User: How does a small helical binder grip a surface where exposed hydrophobic side chains lie among acids and bases? The target is a DUF2911 domain-containing protein, and the binder is a 72-residue minibinder.

Target: MKHLLLATFFLAATSLGFAQEKAPKSPEVTVQNKDIKVVYGQPSKRGRVIFGTLEPFGKVWRTGANKATEITFNRNMIFGGKPVKKGTYTLFTIPDPKTWTVILNGKLGQWGAFDYDKNKGEDVLSVKVPRVPLTSSVEKLTFSLPAGAVVMEWDDTKIAVPVK

Starting binder: GLSPKEKLEIIKEVVIIAREILQKHKELLKNPEAVAKKAVKKYFKKNKVGKEKKLEIAKLILEFALENEDII

Computed backbone of the complex, before any changes:
């Protein structure tokens, strides 16, 4: 009994250790069109509850994994109804059950959102977009750039920021 | 053991704790084991936990923090 329990515990601990070492890395992903580029760390859901749990509602989120997401505009544009100059910005969001906030910040190279409170004076704009619930789960955080929008989907949630 | 609901509540608190640790101690970004151990200590400071659940909760926090460093 004791030896079987110890062996079972050792195997479970070993399996968790190996699973941790082989867990999918959140690779850096780039998506771009003529006007816009988004560079982000792409986490996977892996059976977890994301928004409201791992990414709390009402808290500023790096909108990715590892480094905070960065968005580049190759010309002056209108982002969510507000003007944005050509250039690169850090893209933060604030998750919410109904209405997400999308923030562009002029400070680049931020890890997570740890320094956001310190760097919030470099915000260039903030816009609100509706959360669109998805009927099927999106496993990997995905940015896409259809005509006229910057779209983000993950887990049960889609947001879209109009651009022109 | 811990129910799925109990695990989720612990994980929600651990995310907050671990991010506070890293905000204060950014040098630990490269040391997820240190973050995990600090998170265990902080969790038990804030929460009274029965003796019989302490090991299970400590394991949950350690495993979660090590497995999820990319999002913490």
């Amino acid at each position: 009994m004791k030896h079987l329990l110890l062996a079972t515990f050792f195997l479970a601990a070993t399996s968790l250790g190996f699973a941790q070492e082989k867990a999918p890395k959140s690779p850096e992903v780039t998506v771009q069109n003529k006007d816009i580029k988004v560079v982000y760390g792409q986490p996977s859901k892996r059976g977890r509850v994301i928004f409201g749990t791992l990414e709390p509602f009402g808290k500023v989120w790096r909108t990715g994994a590892n480094k905070a997401t960065e968005i580049t505009f190759n010309r002056n544009m209108i982002f969510g109804g507000k003007p944005v100059k050509k250039g690169t910005y850090t893209l933060f969001t604030i998750p919410d059950p109904k209405t997400w906030t999308v923030i562009l910040n002029g400070k680049l190279g931020q890890w997570g959102a740890f320094d956001y409170d310190k760097n919030k004076g470099e915000d260039v704009l903030s816009v609100k977009v509706p959360r669109v619930p998805l009927t099927s789960s999106v496993e990997k955080l995905t940015f896409s750039l259809p005509a006229g929008a910057v779209v983000m989907e993950w887990d049960d949630t889609k947001i879209a920021v109009p651009v022109k | 053991g811990l129910s799925p609901k109990e695990k989720l509540e612990i994980i929600k608190e651990v995310v907050i704790i671990a991010r506070e640790i890293l905000q204060k101690h950014k040098e630990l970004l490269k040391n997820p084991e240190a973050v995990a151990k600090k998170a265990v200590k902080k969790y038990f400071k804030k929460n009274k936990v029965g003796k019989e659940k302490k090991l299970e909760i400590a394991k949950l926090i350690l495993e979660f923090a090590l497995e999820n460093e990319d999002i913490i």

Expert: It has to cover nonpolar surface while leaving charged groups a partner or access to water. All structures and binding outcomes here are computed predictions, not measurements.

Initially, the binder's first two helices meet the target around Leu54 and Phe114, while its fourth helix and tail hydrogen-bond to target Arg46, Arg48 and Arg62. Each round makes replacements in the incumbent, the best binder so far.

User: Would Gln23 to Lys, Lys37 to Glu and Lys51 to Glu disrupt binding?

Expert: No, predicted binding looks undisturbed, and the starting design remains the incumbent. In helix 1, Gln23 rests against target Phe114 and hydrogen-bonds to its backbone. Lysine exchanges both contacts for a salt bridge to target Asp117, perhaps an even trade. The other two positions make no lasting contact before or after.

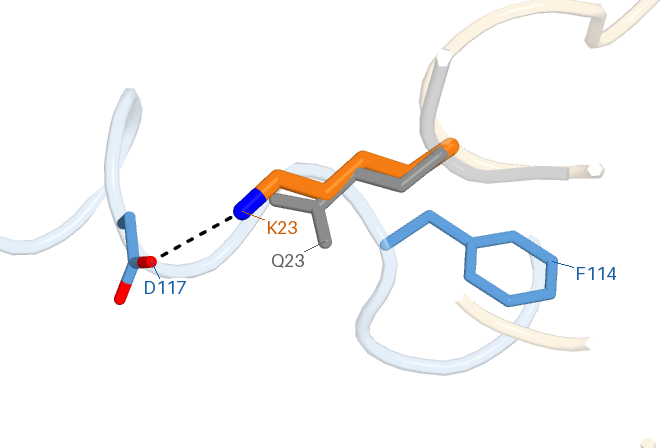
Gln23 to Lys beside target Phe114 and Asp117, with the old side chain gray, the new one orange and the target blue. Throughout, dashed lines are the polar contacts of just the one model drawn; only those that persist from model to model count as bonds in the text.

User: Is the variant with Gln23 to Leu, Lys59 to Phe and Ile72 to Asp predicted to be the better binder?

Expert: No, it is predicted far worse, with no reliable placement on the target. Gln23's side-chain hydrogen bond is impossible for leucine. Terminal Ile72 has a backbone hydrogen bond with target Arg62, and aspartate there would bring charge near hydrophobic residues. Either could hurt, as could the replacement of Lys59, which has no steady partner.

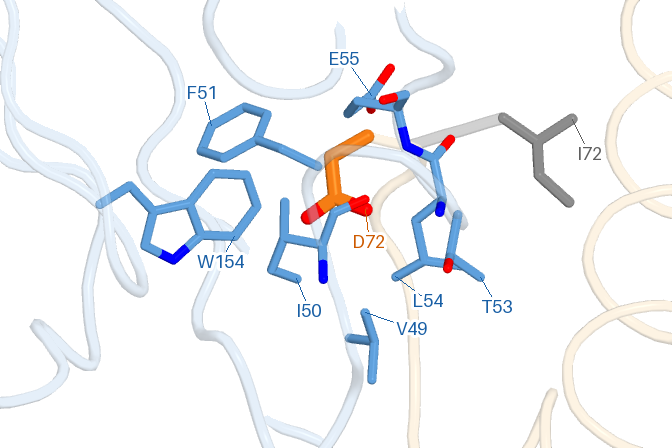
Ile72 to Asp, overlaid on the incumbent's pose, near target Val49, Ile50, Phe51 and Leu54.

User: What do Lys26 to Asn, Leu29 to Val and Leu66 to Ser do to affinity?

Expert: They reduce predicted affinity sharply, leaving no dependable pose. In helix 2, Lys26 pairs with target Asp115 and Leu29 leans on target Trp111. Asparagine lacks the charge and valine the reach, which may explain it, though Leu66, without a steady target contact, might support the fold.

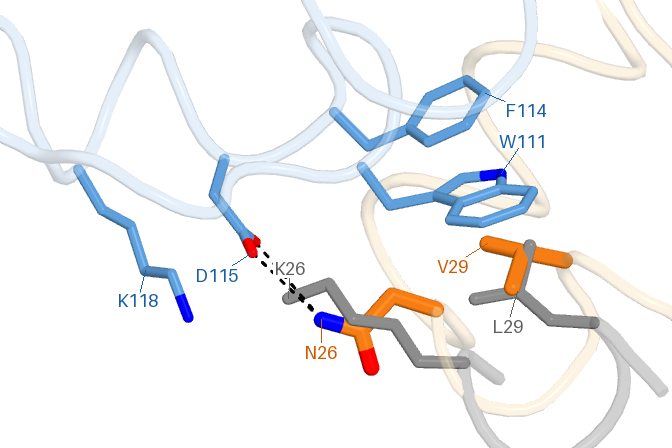
Leu29 to Val and Lys26 to Asn near target Trp111, Phe114, Asp115 and Lys118.

User: Explain briefly how Arg19 to Lys, Leu29 to Ile and Glu67 to Asp change binding.

Expert: They erode predicted binding. In helix 1, Arg19 forms a salt bridge with target Glu55 and lies against target Phe114, close to the like-charged target Arg62. Lysine keeps both charged neighbors but loses the ring. Ile29 reaches target Trp111 and Phe114, and Asp67 gains backbone hydrogen bonds with target Lys25 and Arg46, apparently without compensating.

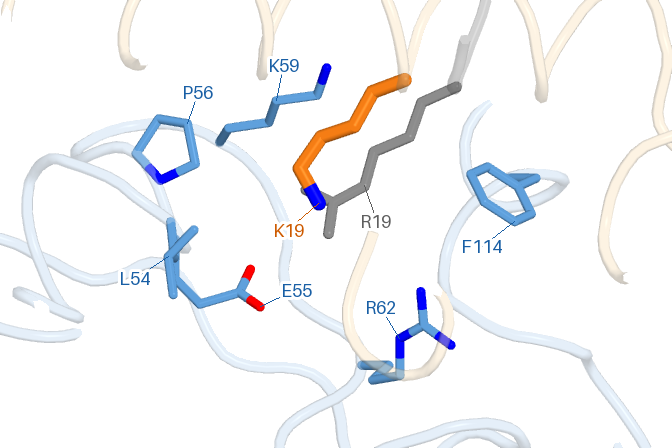
Arg19 to Lys among target Glu55, Arg62 and Phe114.

User: Would Gln23 to Tyr and Ile71 to Leu disrupt binding?

Expert: Yes, modelled binding is severely disrupted, and no convincing complex forms. In the tail, Ile71 touches target Leu54 and has a backbone hydrogen bond with target Arg62. Leucine's different branching may fit badly there, or tyrosine may crowd target Phe114; the two effects cannot be separated.

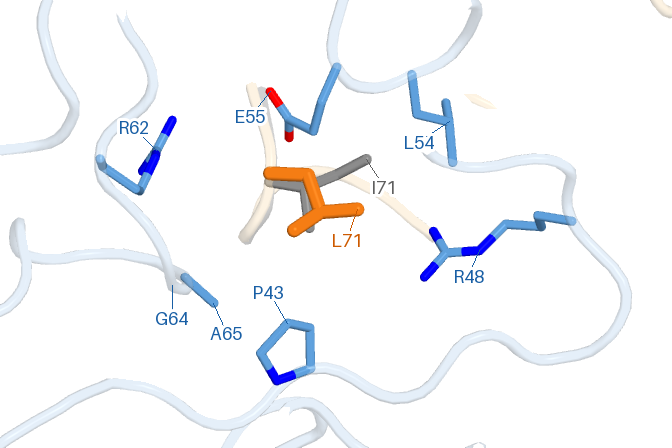
Ile71 to Leu near target Pro43, Leu54 and Arg62.

User: Is the variant with Leu8 to Asn and Val40 to Ala predicted to bind better?

Expert: Yes, it is predicted better and becomes the incumbent. In helix 1, Leu8 only grazes target Thr53, and asparagine grazes both that residue and target Val49. In helix 3, Ala40 meets target Phe10, where valine had no steady contact. Binder Ile16, Lys37 and Phe44 also gain contacts with target Pro56, Phe10 and Leu6, respectively. Smaller alanine may let the target's hydrophobic N-terminal helix approach, but neither replacement is tested alone.

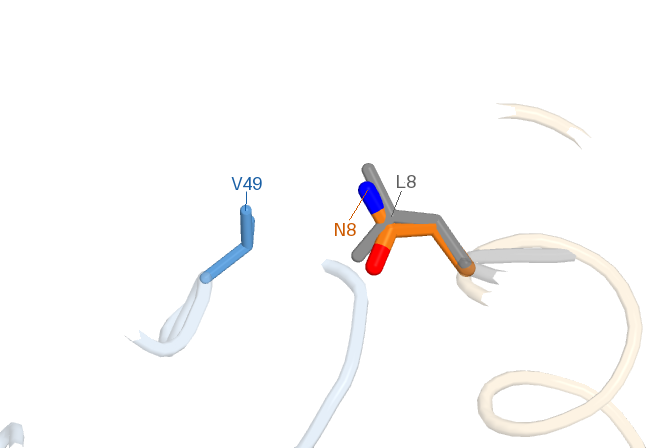
Leu8 to Asn near target Val49, with the old binder overlaid on the new pose.

User: What do Arg19 to Val, Phe44 to Val and Lys59 to Val do to affinity?

Expert: They greatly reduce expected affinity, and the binder's placement becomes uncertain. Valine cannot reproduce Arg19's salt bridge. It may also be too short to replace Phe44 against target Leu6, or Lys59 of helix 4 against target Phe9.

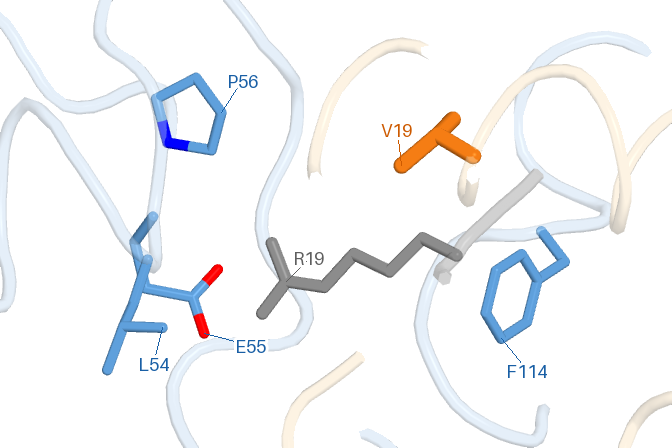
Arg19 to Val near target Glu55, Pro56 and Phe114.

User: How do Lys26 to Glu and Phe64 to Arg change binding?

Expert: They erode predicted binding badly, with no trustworthy pose to inspect. Glutamate would face target Asp115 with a like charge in place of a salt bridge. In helix 4, arginine would put a charge where Phe64 covers target Leu54. Either mismatch could be responsible.

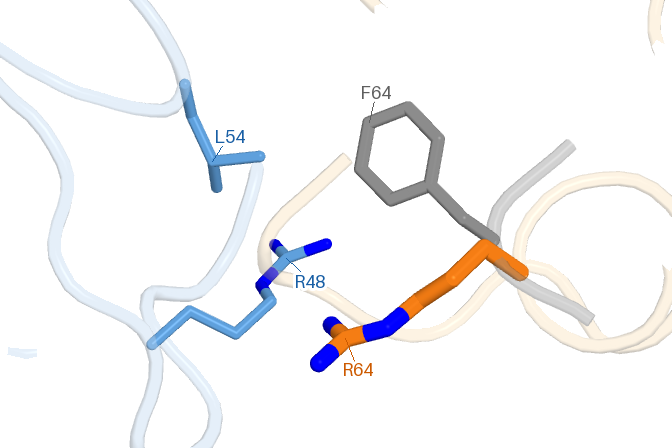
Phe64 to Arg, overlaid on the incumbent's pose, beside target Arg48 and Leu54.

User: Would Arg19 to Lys alone disrupt binding?

Expert: Yes, predicted binding is heavily disrupted. The salt bridge to target Glu55 survives, but contact with target Phe114 disappears, and binder Ile16 leaves target Pro56. A new salt bridge from binder Glu67 to target Arg46 does not make up for it. Charge alone seems insufficient: arginine's longer side chain and flat guanidinium group probably serve the acid and the aromatic ring at once.

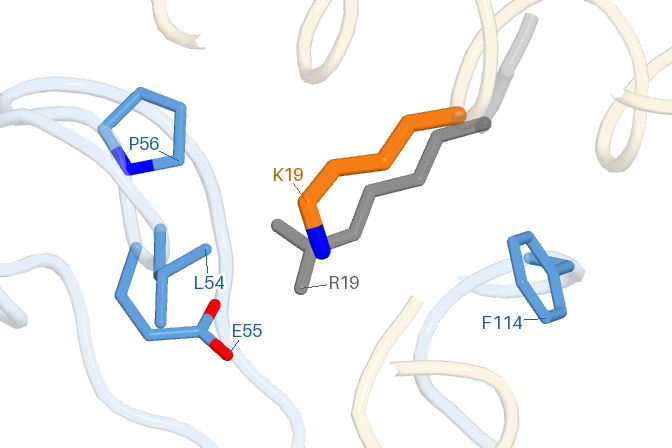
Arg19 to Lys beside target Leu54, Glu55, Pro56 and Phe114.

User: Is the Ile71 to Val variant predicted to be the better binder?

Expert: Yes, it is predicted better and takes over as incumbent. Valine retains the contact with target Leu54 and the backbone hydrogen bond with target Arg62. Elsewhere, binder Asn8 settles against target Val49, while binder Ile16 loses target Pro56. A smaller side chain that keeps isoleucine's beta branching may seat the tail more comfortably, although its unchanged contacts do not establish that.

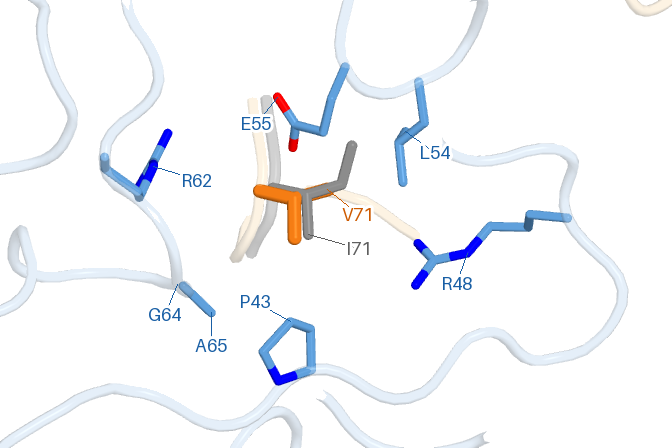
Ile71 to Val among target Pro43, Leu54, Arg62 and Ala65.

User: What do Ala58 to Ile and Glu69 to Tyr do to affinity?

Expert: They reduce computed affinity steeply. In helix 4, Ala58 sits against target Phe9 and Phe10. Isoleucine also reaches target Leu6, but binder Phe44 loses that residue and binder Leu62 loses target Phe9, suggesting that the added bulk displaces its neighbors. Position 69, previously free in the tail, merely brushes target Ala23 and Lys25, and its share is unknown.

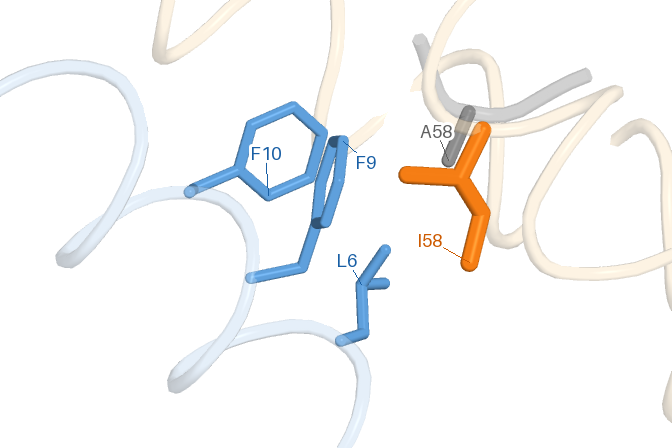
Ala58 to Ile beside target Leu6, Phe9 and Phe10.

User: Explain briefly how Arg19 to Lys and Glu33 to Lys change binding.

Expert: They strongly erode predicted binding. Lys19 again holds target Glu55 but misses target Phe114, while position 33 in helix 3 shifts from target Thr14 to Ala19. Given its effect alone, the loss of arginine could be explanation enough.

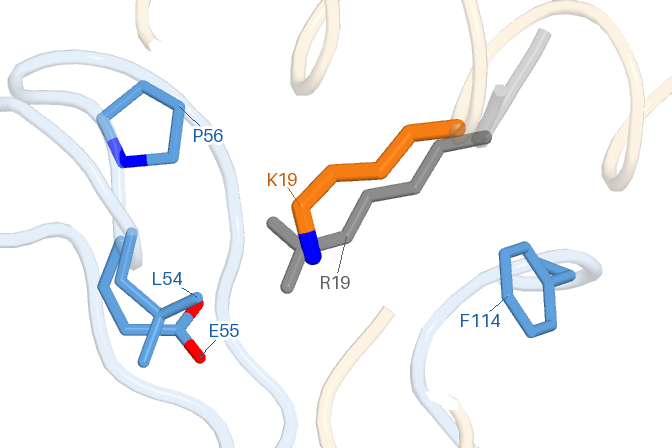
Arg19 to Lys near target Glu55 and Phe114.

User: Would Lys12 to Arg and Gln23 to Lys disrupt binding?

Expert: No, they enhance predicted binding, and both enter the incumbent. Position 12 in helix 1 touches target Thr53 with either side chain. Lys23 adds a salt bridge to target Asp117, this time keeping contact with target Phe114, and binder Ile16 regains target Pro56. The added charge pair is a plausible cause, but it is not isolated.

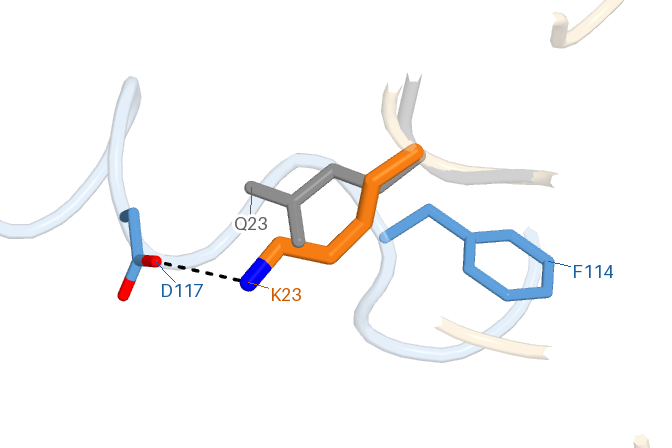
Gln23 to Lys beside target Phe114 and Asp117.

User: Is the variant with Lys37 to Glu and Lys51 to Glu predicted to bind better?

Expert: No, it is predicted comparable, so the incumbent stays. Position 37 lies against target Phe10 with either charge, suggesting that the side chain's hydrocarbon portion makes the contact. Position 51 in helix 4 moves from target Leu5 to Lys2 without evident benefit.

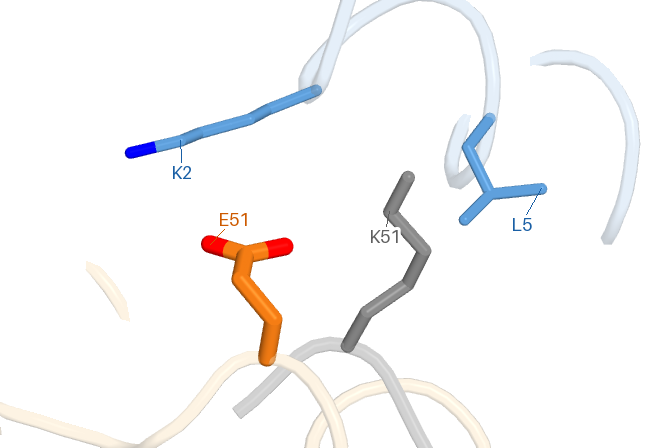
Lys51 to Glu near target Lys2 and Leu5.

User: What do Lys51 to Glu, Leu60 to Phe and Glu69 to Met do to affinity?

Expert: They raise predicted affinity, giving a new incumbent. Position 51 gives up target Leu5, position 69 loses a glancing contact with target Lys22, and position 60 in helix 4 stays off the interface. Elsewhere, binder Asn8 and Ile11 gain packing against target Thr53 and Leu54, respectively, while binder Leu62 leaves target Phe10. No new side chain steadily touches the target, so the effect may be indirect.

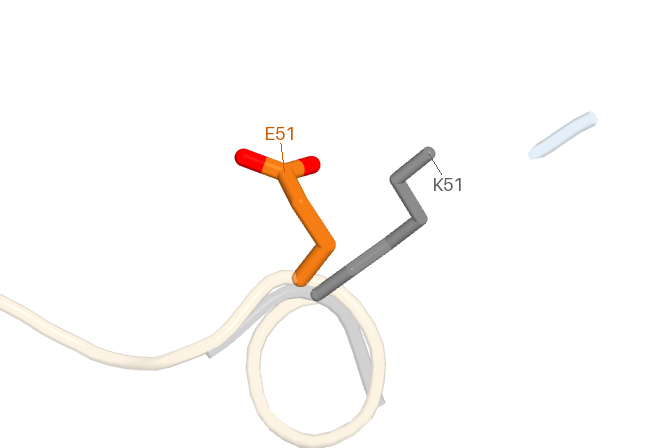
Lys51 to Glu, with the old binder overlaid on the new pose and no target residue close enough to draw.

User: How do Arg12 to Lys and Leu62 to Lys change binding?

Expert: They leave predicted binding about as it is, and neither is kept. Position 12 still touches target Thr53, and position 62 in helix 4 has no stable contact either way. This hints that Lys23 matters more than Arg12 in their earlier joint gain.

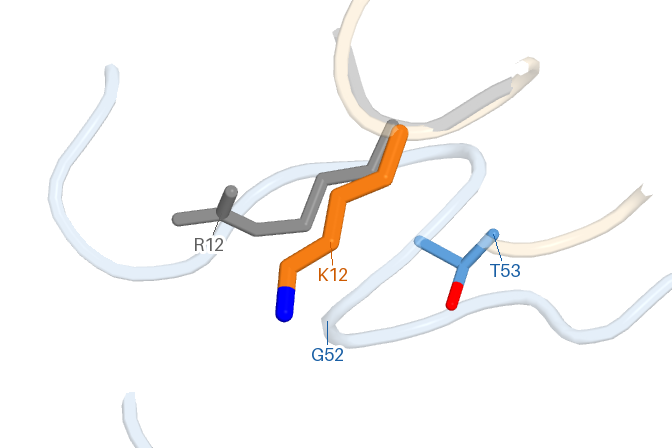
Arg12 to Lys beside target Gly52 and Thr53.

User: Which design is best overall?

Expert: The present incumbent, which is predicted to bind far better than the start and has a confidently modelled interface. It carries Leu8 to Asn, Lys12 to Arg, Gln23 to Lys, Val40 to Ala, Lys51 to Glu, Leu60 to Phe, Glu69 to Met and Ile71 to Val.

Final binder: GLSPKEKNEIIREVVIIAREILKKHKELLKNPEAVAKKAAKKYFKKNKVGEEKKLEIAKFILEFALENMDVI

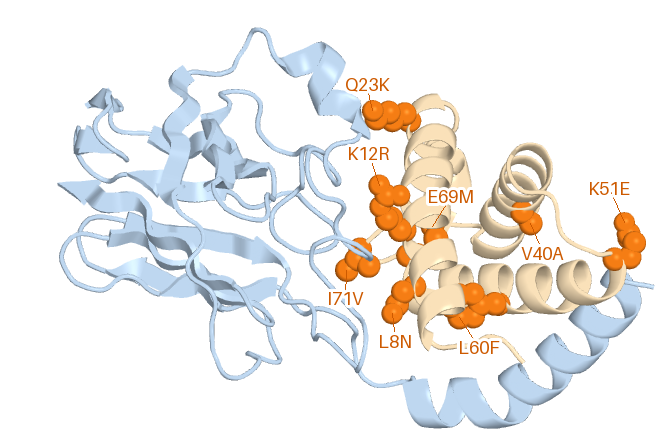
The whole final complex, with the target pale blue, the binder pale orange and side chains that differ from the start as orange spheres.

User: What does this target want from a binder?

Expert: The predictions most clearly favor arginine at binder position 19, spanning target Glu55 and Phe114, and compact valine at 71, against target Leu54. Single replacements support both.

With less certainty, they favor lysines at binder positions 23 and 26, opposite target Asp117 and Asp115, and hydrophobic cover from binder Leu29 on target Trp111 and binder Phe64 on target Leu54. Small residues at binder positions 40 and 58 also appear suitable. Binder Val15 and Leu22 add packing, and binder Asn68 and Asp70 supply hydrogen bonds, though these four are never varied.

The predictions argue against shortening binder Arg19, even to lysine. From combined replacements, they also caution against removing the positive charge at binder position 26, adding charge at 64 or 72, or placing bulky hydrophobic side chains at 23 or 58.